# Reading a minibinder interface on a methyl-accepting transducer domain

The surface covered by the binder was a helical patch on a methyl-accepting transducer domain-containing protein from Rhodospirillales. It offered alanines and other nonpolar side chains, interspersed with polar and charged ones. The binding effects described here, like the structures behind them, were computed and not measured.

Target sequence: MSSLPSSAPATRPGASSTRARALSLDEGAKALSTHCMGAFQAFQGLNQLAEDMRILSLNAELAAGRAGTAGVAVRALTQYTRQLVSQLNRLEQEMSALKIATNDLSDRTTKDLEALRQIRETAANDGYESSQRNEAEALASATALLGQMMDNARKLGGHAGRIRQVADQSNGIATNIAIEAAAAGRHESEFRTVSDTMKRYIEVLQSMVERANHAIRQADEMGQALTRRLAASA

Starting minibinder, 72 residues: DEFEEEFKQFLELIRKLLKNGGNEEILKSIAKLLLKVNDFRHRAFMFTIFAEILGEEVVEKFIEIYKEEAKK

In silico complex, binder last:
């Protein structure tokens, strides 16, 4: 214990609690990009999940059709599910486009921050006025790109919210299928299997949304800190 | 109309169930009511409301009661 005070006379206890905000701009931008990509990674497999749900819904609709009167309610419920799966497909396409745009912003931000670092090294050696103007331009460019990356993270949050709504609606449909199955006589086991399988897919979908929301919150916190730091540097 | 009367009876049973903490006799009465609802879209609407108000644990209990009532 006696060795600590002599090694850090200017260090306050609060400095360690803000260590993430004291990271270099390069380290912060990398962390922001990691959080943004983590949010997109949370939805890896959404295409396959939507296809599994589509196939389940089609097979369930056919089985309900073969059940005649006993399958009328289940058939209508599975048709609803197909509409919800179509929404998942559109959302996946939108998120895929957003991921590509966000990767481009991340690459450009990294390049701008590297350029800023190099300009500052040159300015420390030369003191040229053109180096100061170039620094201001690089700083402004990096700040704008971080803002755009943050806008894309918020758009992904909107898509995650819409996927959550699809999950909630699909869960209601699965519950209704389970209840209708209970009164379906010899068709009960088949219809209950549809409900149980759908609920398993919905749990995976909800897990994707939860992971994405966590990563988006982390990206938002890091992005705000970086934007404030860059604005203060101007 | 017939749906409005069915729905009023359904809501009254829900209210009683909330006051009595998942009473099986009230759940059985709800099951009997819903089995008499001929329009599957009316049943689906009422099932959805039931599930939203009472939660998944009560729904799983209700499904078993509903199954037993349907055999009669």
């Amino acid at each position: 214990m006696s060795s600590l005070p002599s090694s850090a006379p200017a260090t306050r206890p609060g400095a360690s609690s803000t260590r993430a905000r004291a990271l270099s701009l390069d380290e912060g931008a990398k962390a922001l990009s990691t959080h943004c990509m983590g949010a997109f990674q949370a939805f890896q497999g959404l295409n396959q999940l939507a296809e599994d749900m589509r196939i389940l819904s089609l097979n369930a609709e056919l089985a309900a059709g073969r059940a005649g009167t006993a399958g009328v309610a289940v058939r209508a419920l599975t048709q609803y599910t197909r509409q919800l799966v179509s929404q998942l497909n559109r959302l996946e396409q939108e998120m895929s486009a957003l991921k590509i745009a966000t990767n481009d912003l991340s690459d450009r931000t990294t390049k701008d921050l590297e350029a800023l670092r190099q300009i500052r090294e040159t300015a420390a050696n030369d003191g040229y006025e053109s180096s100061q103007r170039n620094e201001a331009e690089a700083l402004a460019s990096a700040t704008a790109l971080l803002g755009q990356m943050m806008d894309n993270a918020r758009k992904l949050g909107g898509h995650a919210g819409r996927i959550r709504q699809v999950a909630d609606q699909s869960n209601g449909i699965a519950t209704n299928i389970a209840i209708e199955a209970a009164a379906a006589g010899r068709h009960e086991s088949e219809f209950r299997t549809v409900s149980d399988t759908m609920k398993r897919y919905i749990e995976v979908l909800q897990s994707m949304v939860e992971r994405a929301n966590h990563a988006i919150r982390q990206a938002d916190e890091m992005g705000q800190a970086l934007t404030r730091r860059l604005a203060a540097s101007a | 109309d017939e749906f409005e009367e069915e729905f009023k009876q359904f809501l009254e049973l829900i209210r009683k169930l909330l006051k009595n903490g998942g009473n099986e006799e009230i759940l059985k009465s709800i099951a009997k009511l819903l089995l008499k609802v001929n329009d599957f879209r009316h049943r689906a609407f009422m099932f959805t409301i039931f599930a939203e108000i009472l939660g998944e644990e009560v729904v799983e209990k209700f499904i078993e009661i509903y199954k037993e009532e349907a055999k009669k």

The binder met the target with its third and fourth helices. Each round mutated the reference, meaning the best design so far, and was compared with it. All mutations were in the binder.

## Round 1: F47→Y and A70→S

The way I read the prediction, F47→Y with A70→S was a gain for binding. On helix 3, F47 had rested against the target's N176 and I179. Tyrosine kept that packing and also reached the target's E180, with a hydrogen bond that phenylalanine's bare ring could not supply. On helix 4, S70 touched the target's A183 as alanine had, and binder V59 now met target I179. The new bond may have helped, but neither mutation was tested alone. Both entered the reference.

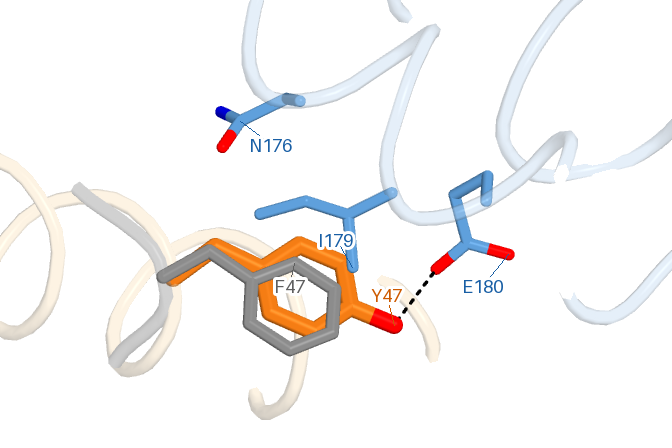
F47→Y near target N176, I179 and E180, with the old side chain gray, the new one orange and target residues blue. Here and below, any dashes link polar atoms that lie close in one sampled model; the discussion ignores those that don't recur across predictions.

## Round 2: Q9→E and F40→V

Our model estimated that Q9→E with F40→V diminished binding. Position 9, on helix 1, had no stable contact with the target in either form. F40, on helix 3, had spread across the target's V72, A73 and A76, whereas the shorter valine reached only A73. Lost nonpolar coverage was the likelier cause, and the reference stood.

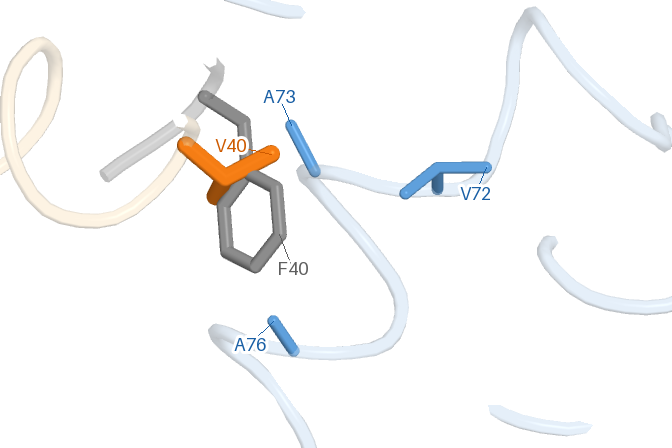
F40→V beside target V72, A73 and A76.

## Round 3: K67→R

Engineered into the reference, K67→R tightened predicted binding. The lysine, on helix 4, had lain against the target's A182 and E188 and formed a salt bridge with E188. Arginine kept its hold on E188 but left A182 and approached the target's similarly charged R192. Meanwhile binder F62 gained packing with target I179, and binder Y66 with target A182. Arginine's broad charged group may have paired better with glutamate, or its neighbors may have settled better. R67 was carried forward.

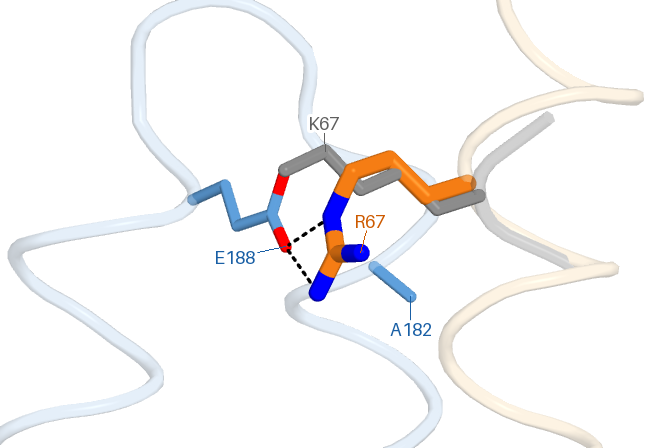
K67→R beside target A182 and E188.

## Round 4: R41→V and T48→R

Here R41→V and T48→R were examined together, and predicted binding was greatly diminished. Neither arginine nor valine at 41 engaged the target steadily. T48, also on helix 3, had hydrogen-bonded to the target's N176, which the long arginine only grazed. Binder F62 also lost its packing with target I179. The missing hydrogen bond was a plausible cause, though not an isolated one, and the pair was discarded.

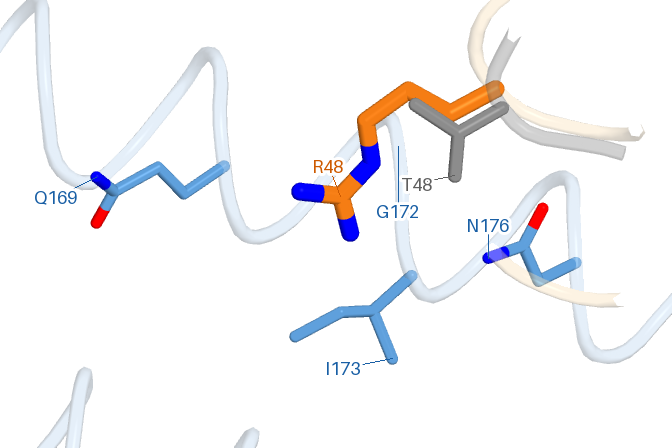
T48→R near target Q169, G172, I173 and N176.

## Round 5: E60→Y and R67→Y

When we introduced E60→Y and R67→Y, what we saw was much looser predicted binding. These helix 4 residues had formed salt bridges, E60 with the target's R192 and R67 with its E188. Neutral tyrosine could replace neither charge. The variant could not be placed reliably on the target, so its contacts were unknown. The reference was unchanged.

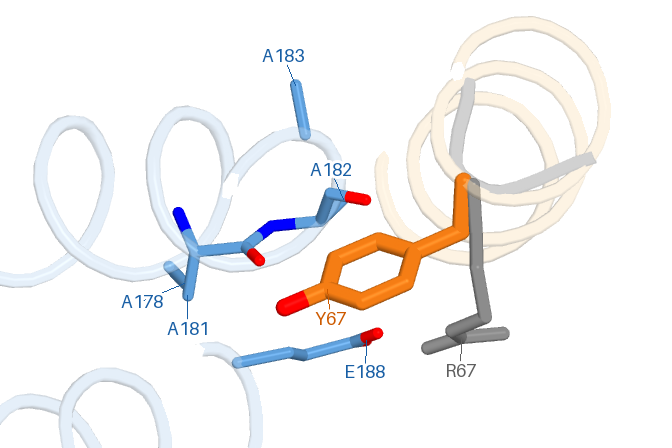
R67→Y laid onto the earlier design's pose, near target A178, A181, A182, A183 and E188.

## Round 6: L11→K

With the binder carrying L11→K, its predicted affinity rose. Position 11, on helix 1, made no lasting contact with the target as leucine or lysine, so the contacts did not explain the gain. K11 joined the reference.

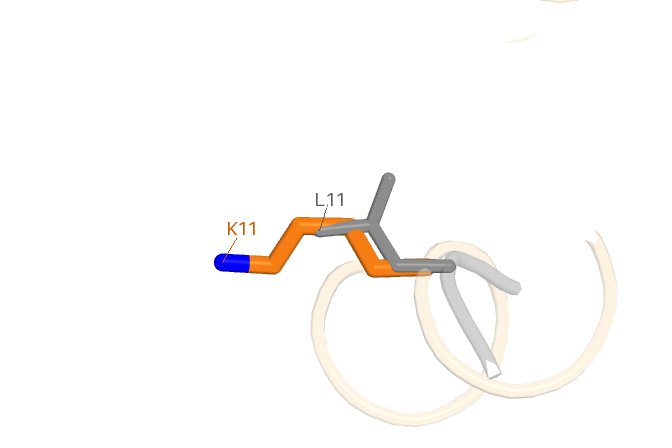
L11→K, with no target residue close enough to be drawn.

## Round 7: R43→E, A51→D and I63→L

As I read the model, R43→E, A51→D and I63→L together were a large loss for binding. On helix 3, R43 had formed a salt bridge with the target's E180, and A51 had brushed its T175. On helix 4, I63 had nestled against the target's A178 and I179. No dependable binding geometry emerged for the variant. Facing a glutamate with another glutamate could have been repulsive, but the added aspartate or leucine's different branching might also have mattered. None was kept.

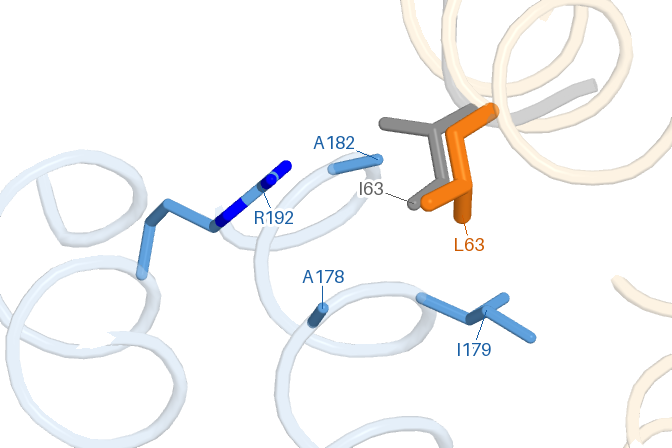
I63→L laid onto the earlier design's pose, near target A178, I179, A182 and R192.

## Round 8: R41→P, Y47→H and F62→Y

Our model estimated that R41→P, Y47→H and F62→Y boosted binding. P41 lightly touched the target's Y80, where arginine had made no steady contact. H47 stayed on the target's I179 but gave up tyrosine's contacts with N176 and E180, so that hydrogen bond to E180 was evidently dispensable. Y62 packed against I179, which phenylalanine had by then only skimmed.

Elsewhere, binder F40 gained target L77 and E180, and binder A44 formed a backbone hydrogen bond with target N176, while binder Y66 left target A182. Helix 3 may have reseated slightly, but no single mutation could take the credit. All three were carried forward.

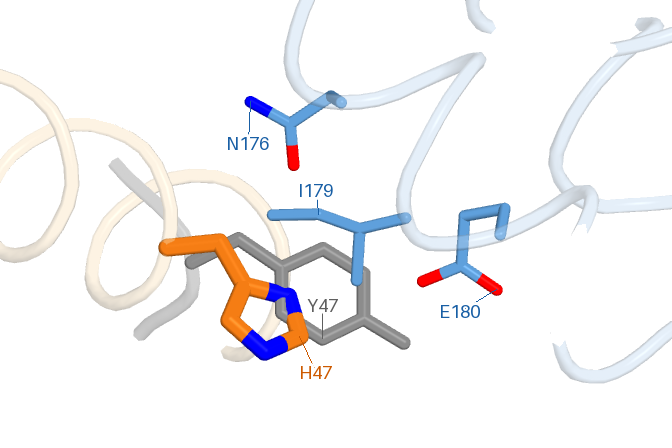
Y47→H beside target N176, I179 and E180.

## Round 9: R43→I, A44→N and H47→R

Built into the reference, R43→I, A44→N and H47→R sharply loosened predicted binding. These helix 3 positions had supplied the salt bridge to target E180, the backbone bond to target N176 and packing on target I179, respectively. Isoleucine removed a charge, asparagine added bulk, and arginine replaced a compact ring with a long charged chain. With no trustworthy model of the complex, their effects could not be separated. The reference stood.

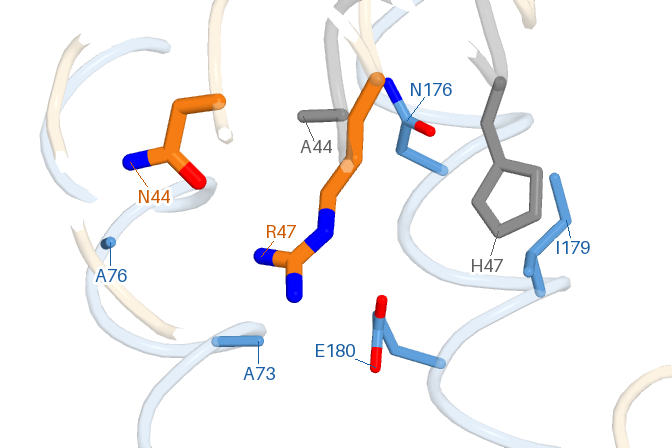
H47→R and A44→N near target A73, A76, N176, I179 and E180.

## Round 10: R67→Y

Here R67→Y was examined alone, and predicted binding fell steeply. In this reference, R67 had lain against the target's A182 and E188, forming a salt bridge with the latter. The tyrosine variant found no convincing placement. Since both lysine and arginine had paired with E188, a flexible, positive side chain appeared to matter. R67 stayed.

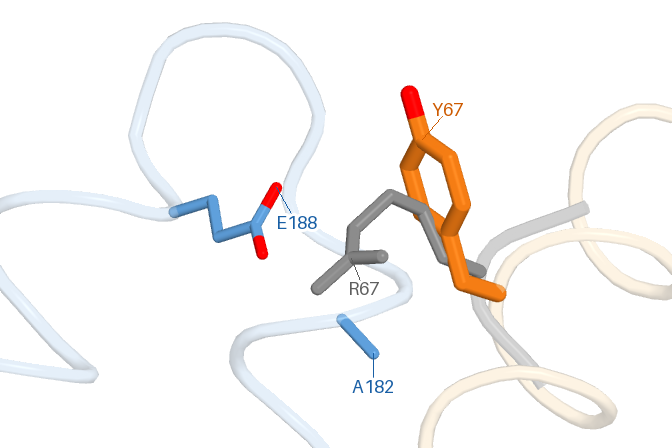
R67→Y beside target A182 and E188.

## Round 11: F40→Q, R43→E and E60→D

Introducing F40→Q, R43→E and E60→D gave far looser predicted binding. Glutamine replaced the ring covering target A73, A76, L77 and E180 with a polar side chain. E43 reversed the charge facing target E180, and D60 shortened the acid reaching toward target R192. Any of these could have hurt, and the variant's position on the target was too uncertain to tell which. All were dropped.

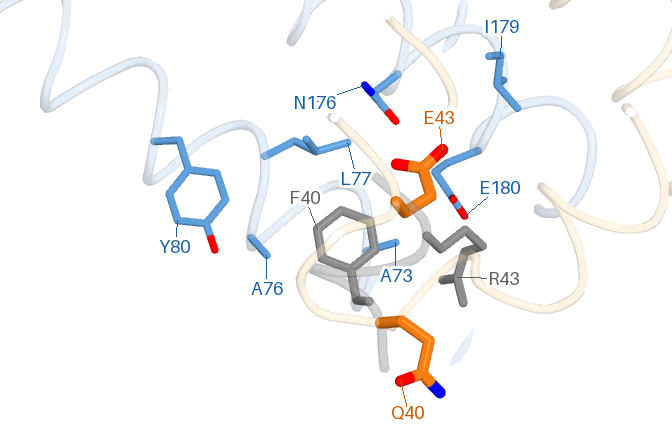
F40→Q and R43→E laid onto the earlier design's pose, near target A73, A76, L77, Y80, N176, I179 and E180.

## Round 12: E12→S

When the binder carried E12→S, its predicted affinity held about steady. Neither residue at this helix 1 position engaged the target consistently, which fitted the lack of effect. The reference kept E12.

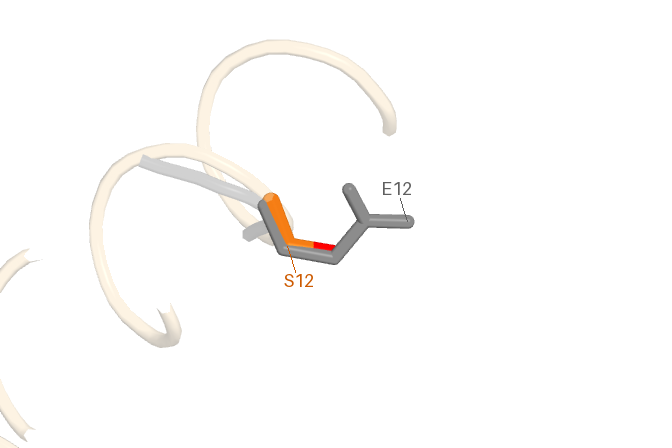
E12→S, with no target residue near enough to be drawn.

## Round 13: T48→D

The way I saw the prediction, T48→D was a severe loss for binding. Threonine had hydrogen-bonded to the target's N176, and the aspartate variant could not be positioned with confidence. Arginine here had also been part of a large loss, which suggested that the site preferred a small, neutral hydroxyl to a charge of either sign. T48 was retained.

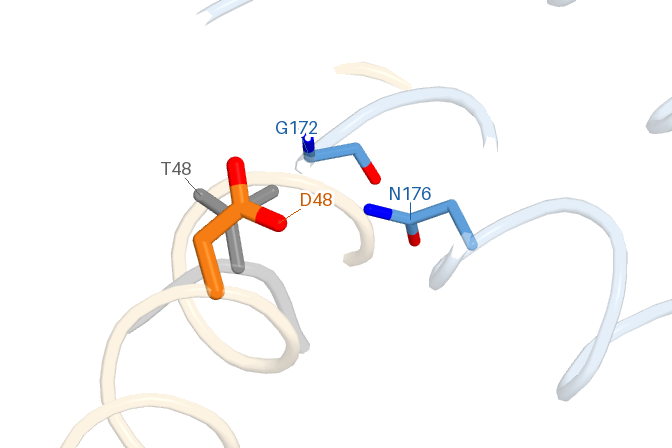
T48→D laid onto the earlier design's pose, near target G172 and N176.

## Round 14: R43→Q

Our model estimated that R43→Q greatly diminished binding. Glutamine was polar but shorter and uncharged, so it could not reproduce arginine's salt bridge with the target's E180, and no reliable complex emerged. This single mutation showed that position 43 mattered in itself, consistent with the losses in variants carrying glutamate or isoleucine there. R43 stayed.

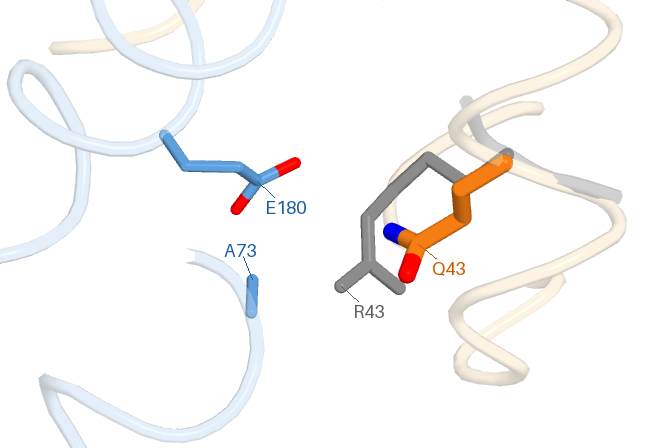
R43→Q beside target A73 and E180.

## Round 15: P41→L

Engineered into the reference, P41→L roughly preserved predicted binding. Leucine packed against the target's Y80, which proline had only brushed, but binder F40 lost its contact with target E180. The two shifts may have offset each other. The reference kept P41.

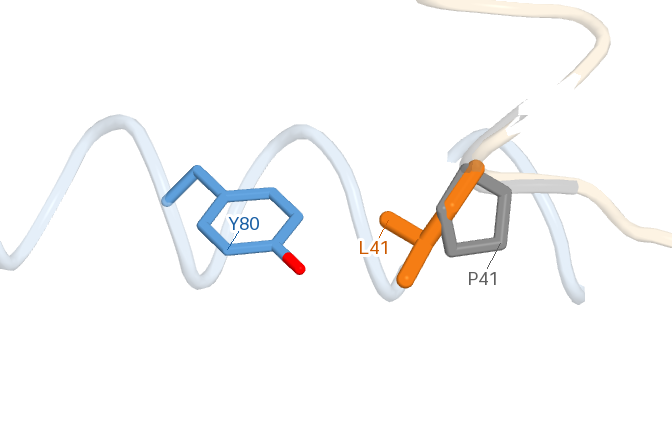
P41→L beside target Y80.

## The final design

The best design was the reference established in round 6 with round 8's mutations added. Relative to the start, it carried L11→K, R41→P, F47→H, F62→Y, K67→R and A70→S. It was predicted to bind far better, with a confidently modelled interface.

Final sequence: DEFEEEFKQFKELIRKLLKNGGNEEILKSIAKLLLKVNDFPHRAFMHTIFAEILGEEVVEKYIEIYREESKK

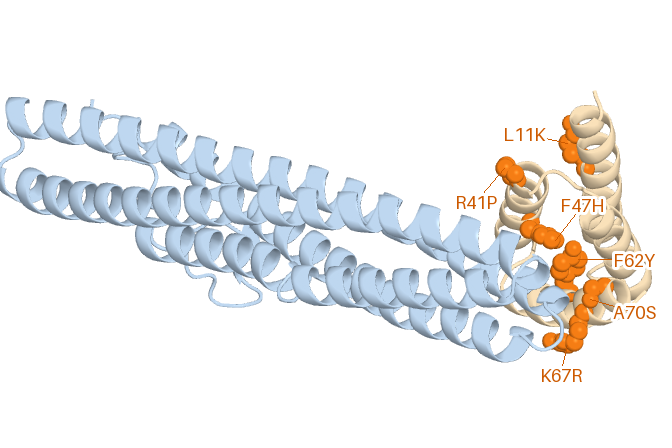
The final complex, with the target pale blue, the binder pale orange and side chains that differ from the start as orange spheres.

## What this target wants from a binder

The predictions most clearly favored three polar anchors, each supported by a single mutation: binder R43 against target E180, binder T48 against target N176, and a positive residue at binder 67, preferably arginine, against target E188. Binder E60 paired with target R192, but was never changed alone.

Around these, the predictions favored nonpolar coverage. The large ring of binder F40 covered target A73, A76 and L77, while binder H47, Y62, I63 and Y66 gathered around target I179. Small residues sat at binder 44, whose backbone bonded to target N176, and at binder 70, against target A183. Binder 41 accepted proline or leucine, and K11 was favored for reasons the contacts did not reveal.

The predictions argued against removing the positive charge at binder 43 or 67 and against placing a charge at 48. Less directly, they also disfavored a smaller or polar side chain at 40.